Researcher: An arginine on a strand of the addiction module toxin RelE, from Candidatus Berkelbacteria, is ringed by hydrogen bonds to the backbone of an 87-residue minibinder.

The target sequence is: MEQEVNVCPKFWKDVKKSSCPEFNYDLAKAEFTELDDLSKIEAIPILQSIVTLIQNAIKDNELEHHSIKYGKQPFLQSGWIIRKMRWAIGNKGKSDGLRVLFCLNENKILMVLIALKRDCAKEEDLEKEIMARIKDYICV

The binder starts as: MTIEEIMSEFLQLAWMGDKESVEKARKIFEENRDRILSYVEELKEKNANASAAEKELIEREMKGNLGEDELDMGIDELISIIEEFAQ

Predicted starting complex, target first:
């Protein structure tokens, strides 16, 4: 079964505001902005790598080793499981890399939030933002 | 190695996008399976019997023992990843 990849709109605000040097793309800003979500992912190699890892780990039944369940799961009844993954950046240690929040529902992957750990808000504020983004997506 | 050192090393390697790190985490888990599972069961019992204030103290102590700056997960998340690795 092919995995469907979707992206919360505010995920792209995370990418735009991030100080992560690997989020650069070789396109004019106007050209990037007009790309669909999959084309935007392909234009930023680290994002393509992250999405590919998630897809392959699902196929290999190893996603549970590469990520953790988020501490709260308010959308389970709707079939959505929230997970968090760390991703190393360059020569930085794992503790100073990216945090990736995504959701799964059967064959669907939803990219919710991405940030360097040092840019992450307090846990309570981060949780509210994550939940709001997911609710906005599944209620459309 | 103490159980806290084992848990700390495991958690620094698990839930990563890097396959090499996760392979090392799996090796640590399997080499220390009984000790890791016992640690988690004690934590689950302590947390289950705790008031809201006591749960905050338990989580703070856990993070202090396992590396507060490296461990950005709560007790529920820690229990979950250990149980997922045990499967």
């Amino acid at each position: 079964m092919e995995q469907e990849v979707n992206v919360c709109p505010k995920f792209w605000k995370d990418v735009k505001k991030s100080s992560c040097p690997e989020f650069n793309y070789d396109l004019a800003k106007a050209e990037f902005t007009e790309l669909d979500d999959l084309s935007k992912i392909e234009a930023i190699p680290i994002l393509q790598s992250i999405v590919t890892l998630i897809q392959n780990a699902i196929k290999d039944n190893e996603l549970e080793h590469h990520s953790i369940k988020y501490g709260k799961q308010p959308f389970l009844q709707s079939g959505w499981i929230i997970r968090k993954m760390r991703w190393a950046i360059g020569n930085k240690g794992k503790s100073d890399g990216l945090r990736v929040l995504f959701c799964l529902n059967e064959n669907k992957i939803l990219m919710v939030l991405i940030a360097l750990k040092r840019d992450c808000a307090k846990e309570e504020d981060l949780e509210k933002e994550i939940m709001a983004r997911i609710k906005d997506y599944i209620c459309v | 190695m103490t159980i806290e050192e084992i848990m700390s090393e495991f958690l620094q390697l698990a839930w990563m996008g890097d396959k090499e790190s996760v392979e090392k985490a799996r090796k640590i888990f399997e080499e220390n399976r009984d000790r890791i599972l016992s640690y988690v069961e004690e934590l689950k019992e302590k947390n289950a019997n705790a008031s809201a204030a006591e749960k905050e103290l338990i989580e703070r102590e856990m993070k202090g023992n396992l590396g507060e700056d490296e461990l950005d997960m709560g007790i529920d998340e820690l229990i979950s990843i250990i149980e997922e690795f045990a499967q």

How do they meet?

Modeller: All structures and binding outcomes here are computed predictions, not measurements. That arginine is target R86. The end of the binder's first helix and the following loop gather around it, with binder W15 lying between this strand and the target's H65 to I68 stretch. The binder's fourth helix runs past target I68. Each mutant is compared with the parent sequence, meaning the best design so far.

Researcher: What do I81->K and F85->N do in the fourth helix?

Modeller: The predicted effect is strongly negative. In the parent sequence, I81 rests against target I68 and F85 against target H65. Making both polar probably removes useful hydrophobic contact, though the mutant cannot be placed reliably.

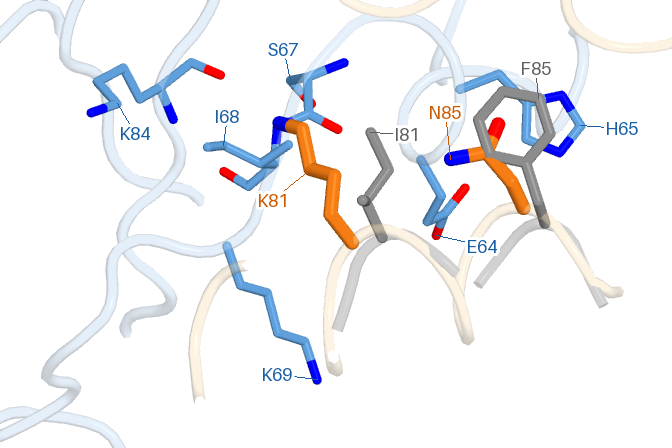
I81->K and F85->N are overlaid on the parent pose near target H65 and I68, with old side chains gray, new ones orange and target residues blue. In every panel, a dashed line is a polar contact in that particular model; the description keeps to bonds found in a majority of the models.

Researcher: How about E41->R with E84->K?

Modeller: This mutant comes out far behind in the prediction, with no dependable pose. E41, in the second helix, has no steady target contact, whereas E84, in the fourth, forms a salt bridge with target R83. Putting a positive charge beside that arginine is the likelier problem.

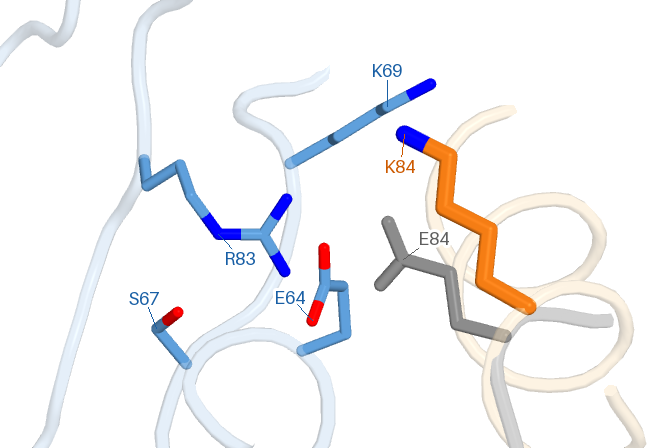
E84->K is overlaid on the parent pose beside target E64, K69 and R83.

Researcher: And D76->E with E77->Q, in the fourth helix?

Modeller: The modelled interaction gets much weaker, and the binder's placement becomes uncertain. D76 has no consistent partner, but E77 lies along target I68, Y70 and G71, hydrogen-bonds to the G71 backbone and pairs with target K84. Glutamine has a similar shape without the charge, which may matter here.

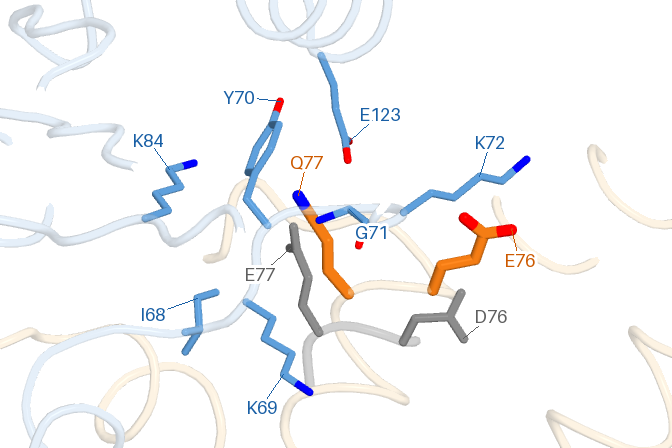
D76->E and E77->Q appear with target I68, Y70, G71 and K84.

Researcher: What happens with W15->L and V22->L?

Modeller: The mutant is a far poorer predicted binder, without a settled pose. W15 spans target S67, I68, K84, M85, R86 and R99, while V22, in the second helix, meets target H65 and H66. Leucine probably cannot fill the indole's space, although crowding at position 22 could contribute.

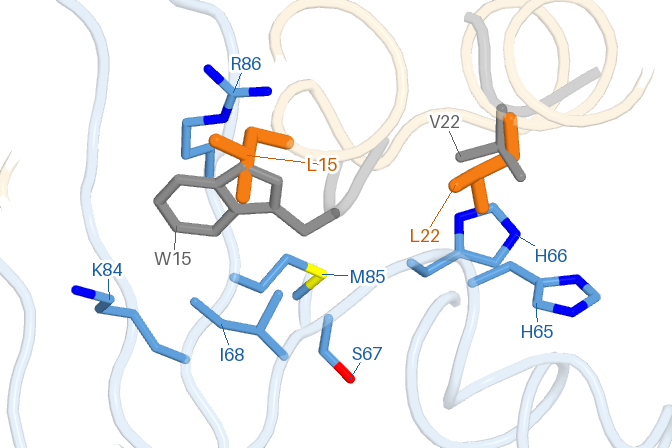
W15->L and V22->L are superimposed on the parent pose among target H65, H66, I68 and R86.

Researcher: What about W15->K with F85->H?

Modeller: That pair is expected to reduce affinity sharply. No trustworthy arrangement emerges, but a flexible cation seems ill suited to replace a broad ring among target K84, R86 and R99. The ring facing target H65 also becomes more polar.

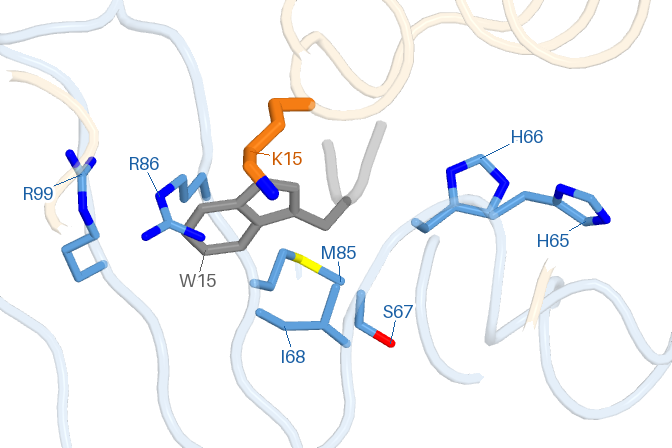
W15->K is shown with target I68, M85, R86 and R99.

Researcher: How do the loop edits M16->E and E70->Y fare?

Modeller: They fall far behind in the prediction. M16 lies against target R86 and K94, and E70 against target S95. Glutamate might seem suited to those basic neighbours, and without a reliable mutant pose the contacts do not explain the loss.

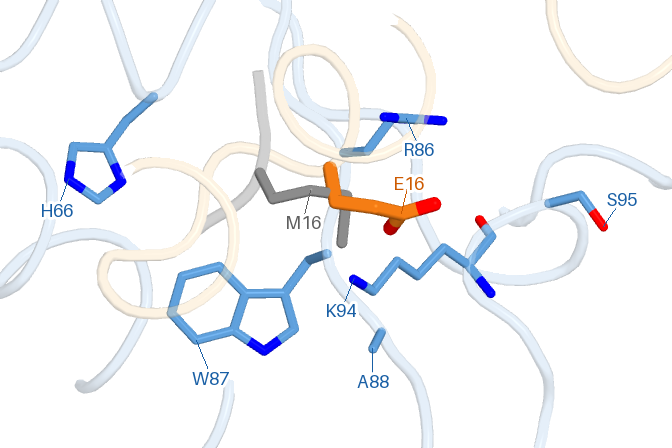
M16->E is overlaid on the parent pose near target H66, R86 and K94.

Researcher: What follows from L13->F with S80->N?

Modeller: The modelled interaction gets stronger. In the fourth helix, S80 only grazes target K69, whereas N80 rests against it and hydrogen-bonds to its backbone. F13, in the first helix, just brushes target R86, much as leucine does. The amide's longer reach is a plausible reason, though neither edit is tested alone. Both enter the parent sequence.

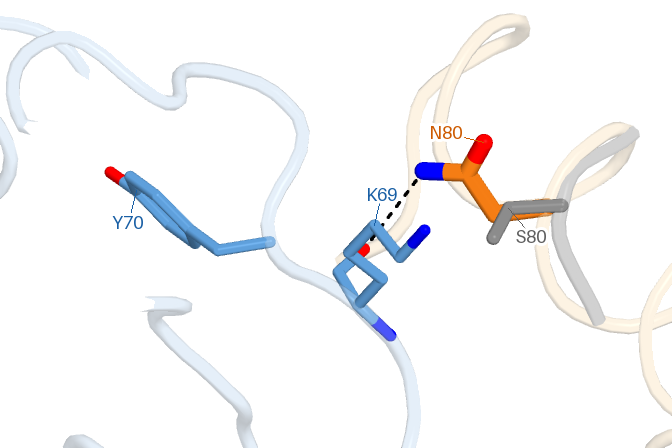
S80->N is shown beside target K69 and Y70.

Researcher: From there, what do E77->D and N80->D do?

Modeller: Their predicted effect is large and negative. D77 keeps target I68 and the salt bridge to target K84, but loses target Y70 and G71. D80 gives up the hydrogen bond to target K69. This suggests that charge is not enough, and that reach and hydrogen bonding matter along this target loop.

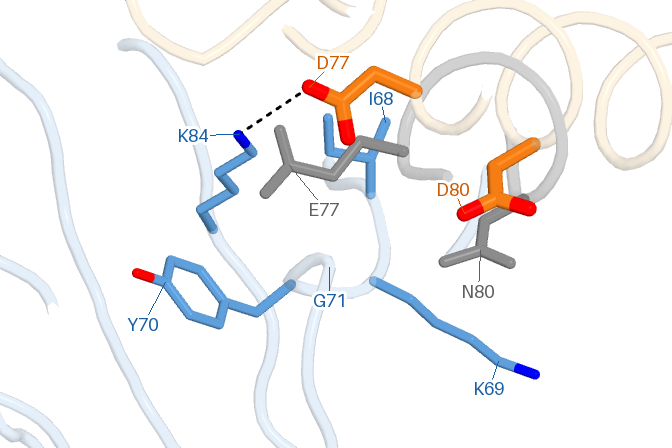
E77->D and N80->D appear with target I68, K69, G71 and K84.

Researcher: And F13->L with M16->S?

Modeller: The prediction is about level, so the parent sequence stays. L13 has no steady contact. S16 loses methionine's packing against target R86 and K94 but makes a backbone hydrogen bond to K94. Several nearby backbone bonds disappear, while binder G17 gains one with target H65 and binder D76 meets target G71 and K72. The changes may offset each other.

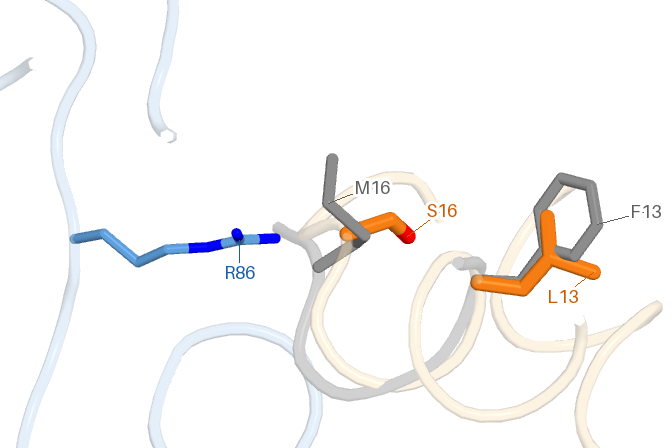
M16->S and F13->L are shown near target R86, with the parent binder laid onto the mutant pose.

Researcher: What about D18->Y with E77->G?

Modeller: This is a much poorer predicted binder, with its position unresolved. Loop residue D18 hardly reaches target H66. Glycine removes the entire side chain serving target I68, Y70, G71 and K84, and may loosen the helix, though the tyrosine could share the blame.

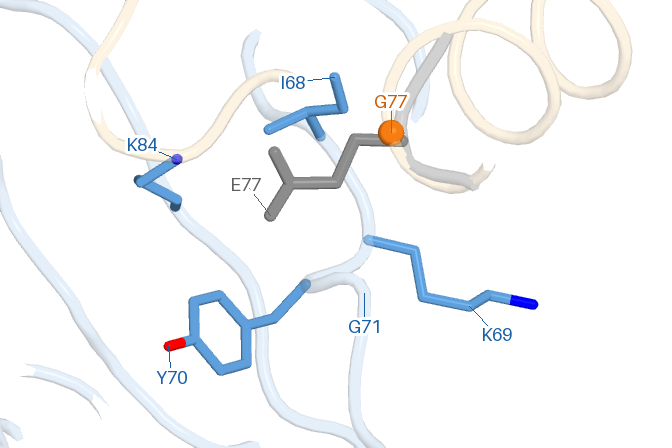
E77->G is superimposed on the parent pose beside target I68, Y70, G71 and K84.

Researcher: How does S21->A with F85->L compare?

Modeller: Predicted binding is essentially unchanged, and neither edit is kept. Position 21, in the second helix, has no regular target partner either way. L85 still leans on target H65, suggesting that a nonaromatic hydrophobic side chain can serve there.

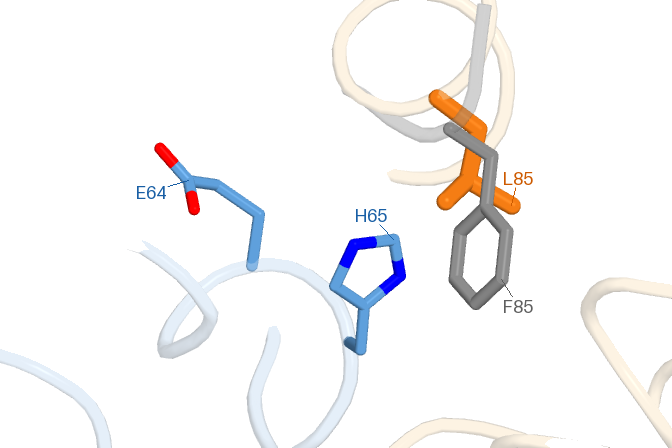
F85->L is shown with target E64 and H65.

Researcher: What comes of M16->D with E77->T?

Modeller: The mutant comes out behind in the prediction. D16 gains a salt bridge with target R86, while T77 loses the one with target K84 and hydrogen-bonds to target E123. The binder shifts, bringing its E59 near that same acidic residue and breaking the backbone bonds from its L11 and A14 to target R86. Those costs apparently outweigh the new pairings.

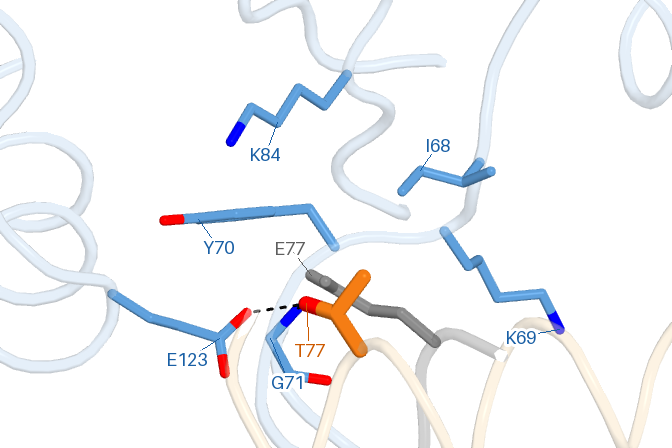
E77->T appears with target I68, G71, K84 and E123.

Researcher: And F13->Y with W15->Q?

Modeller: The modelled interaction becomes far weaker, leaving no credible pose. F13 is marginal to the interface, so suspicion falls on W15. Glutamine cannot offer its wide, flat surface to target I68, M85 and R86.

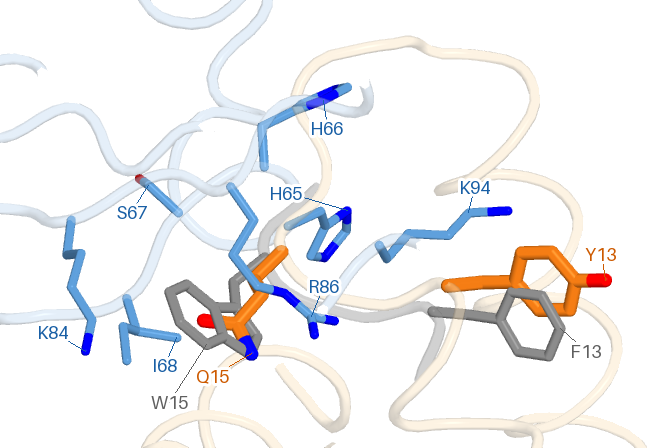
W15->Q and F13->Y are shown among target I68, K84, R86 and K94.

Researcher: What do D18->Q and I81->Y do?

Modeller: Together they are expected to enhance affinity. Where D18 skims target H66, Q18 lies against target W87 and A88 and hydrogen-bonds to the A88 backbone. Y81 keeps isoleucine's contact with target I68, adds target H65 and S67, and hydrogen-bonds to the H65 backbone. Binder M16 also reaches target W87 and A88.

These gains seem to outweigh two losses: E77's salt bridge to target K84 and N80's contacts with target K69. Either edit could be responsible, and both join the parent sequence.

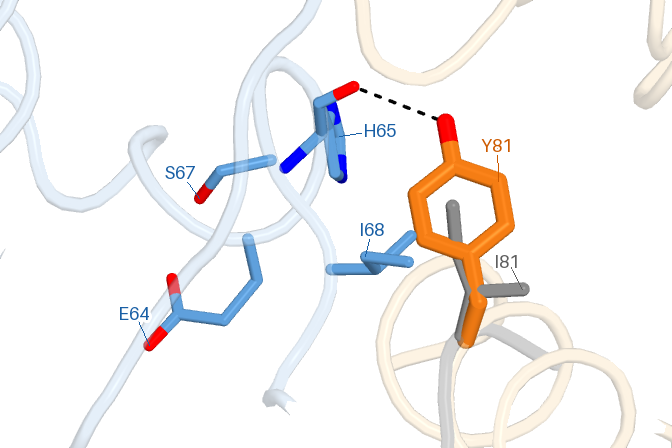
I81->Y is shown beside target H65, S67 and I68.

Researcher: How about W15->Y with S21->Q?

Modeller: The predicted effect is negative. Y15 preserves much of tryptophan's packing but loses target R99 and the backbone bond with target H65. Q21 gives up only a faint contact with target K94. Even another aromatic ring appears to be an incomplete substitute for the indole.

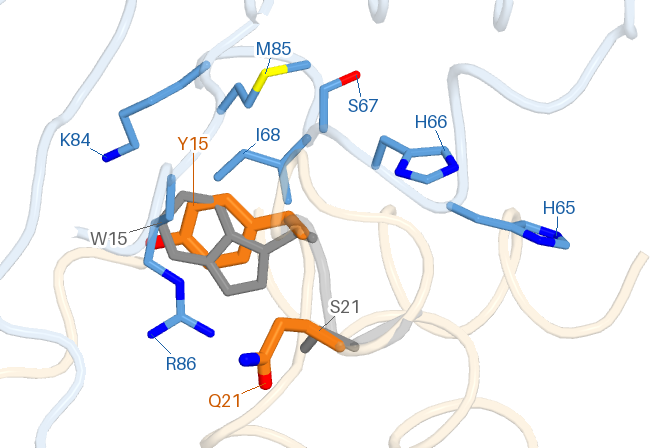
W15->Y and S21->Q appear with target H65, I68, M85 and R86.

Researcher: What happens with D69->Q and E84->W?

Modeller: That mutant is a poorer predicted binder. The binder's loop position 69 stays at the fringe, near target K117. In this parent sequence, E84 forms salt bridges with target K69 and R83. W84 contacts target E64 and H65 and hydrogen-bonds to E64, but that probably does not repay the lost charge pairing.

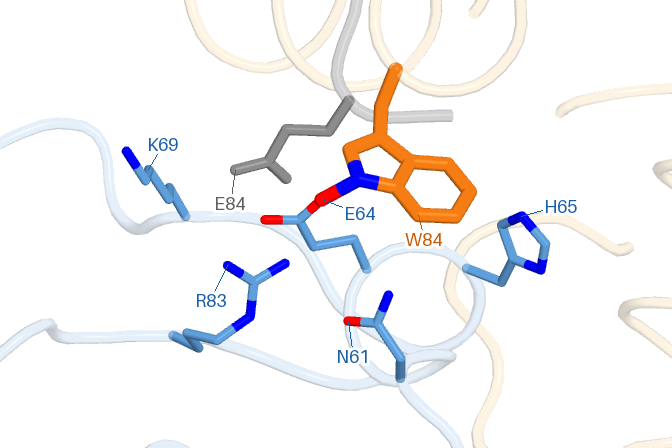
E84->W is shown among target E64, H65, K69 and R83.

Researcher: And M16->R with M73->V?

Modeller: The modelled interaction gets weaker. R16 brings a positive charge close to target R86 and loses methionine's contacts with target W87, A88 and K94. V73, in a loop, still touches target I68, so repulsion and lost packing at position 16 are the likelier causes.

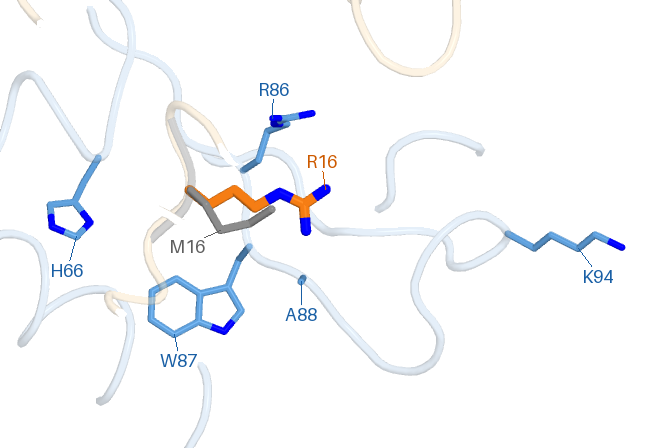
M16->R appears beside target R86, W87, A88 and K94.

Researcher: What about A14->R with M73->A?

Modeller: These edits are expected to reduce affinity greatly. Loop residue A14 bonds through its backbone to target R86, but R14 meets target I68 instead. A73 loses target I68 and only grazes target K69. The binder shifts, and its L11, W15 and M16 lose backbone bonds. A bulky cation beside target R86, reduced packing at position 73, or both could displace it.

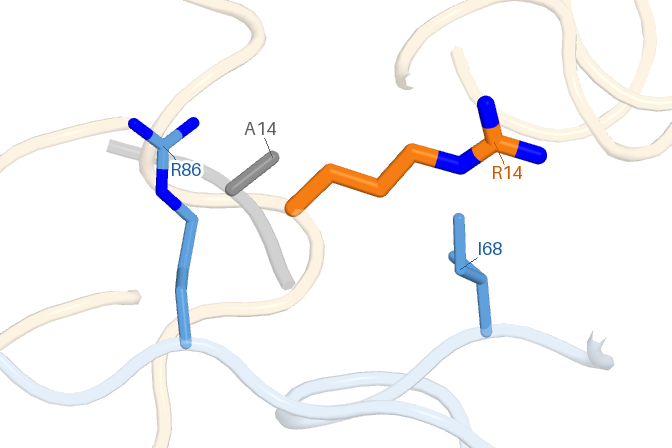
A14->R is shown with target I68 and R86.

Researcher: Which design is best overall?

Modeller: The one carrying L13->F, D18->Q, S80->N and I81->Y. It comes out far ahead of the start in the prediction, with a confidently modelled interface.

Its sequence is: MTIEEIMSEFLQFAWMGQKESVEKARKIFEENRDRILSYVEELKEKNANASAAEKELIEREMKGNLGEDELDMGIDELINYIEEFAQ

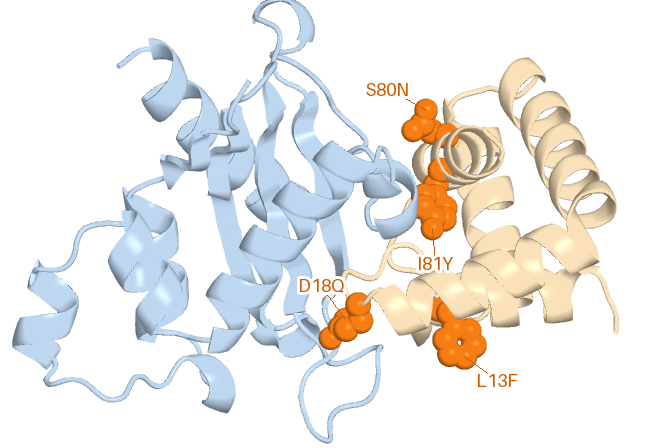
The whole final complex shows the target in pale blue and the binder in pale orange, with side chains that differ from the start as orange spheres.

Researcher: What does this target want from a binder?

Modeller: Because the edits come in pairs, individual preferences are inferences. The predictions favor a binder loop whose backbone hydrogen-bonds to target R86, H65 and H66, with a small residue at 14 and tryptophan at 15. Methionine suits position 16, although serine is tolerated alongside F13->L. Glutamine at 18 and tyrosine at 81 combine packing with hydrogen bonds to the target backbone.

They also favor glutamate at 77, long enough to reach target Y70 and G71, and at 84, facing target K69 and R83. Hydrophobic side chains at 73 and 85 cover target I68 and H65, with phenylalanine or leucine serving at 85. The roles of F13 and N80 are less certain: in the final complex F13 meets target K94, while N80 has no steady contact.

The predictions disfavor replacing W15, shortening or neutralizing E77, making positions 81 and 85 both nonaromatic and polar, and placing positive charge at binder positions 14, 15, 16 or 84, beside the target's arginines and lysines.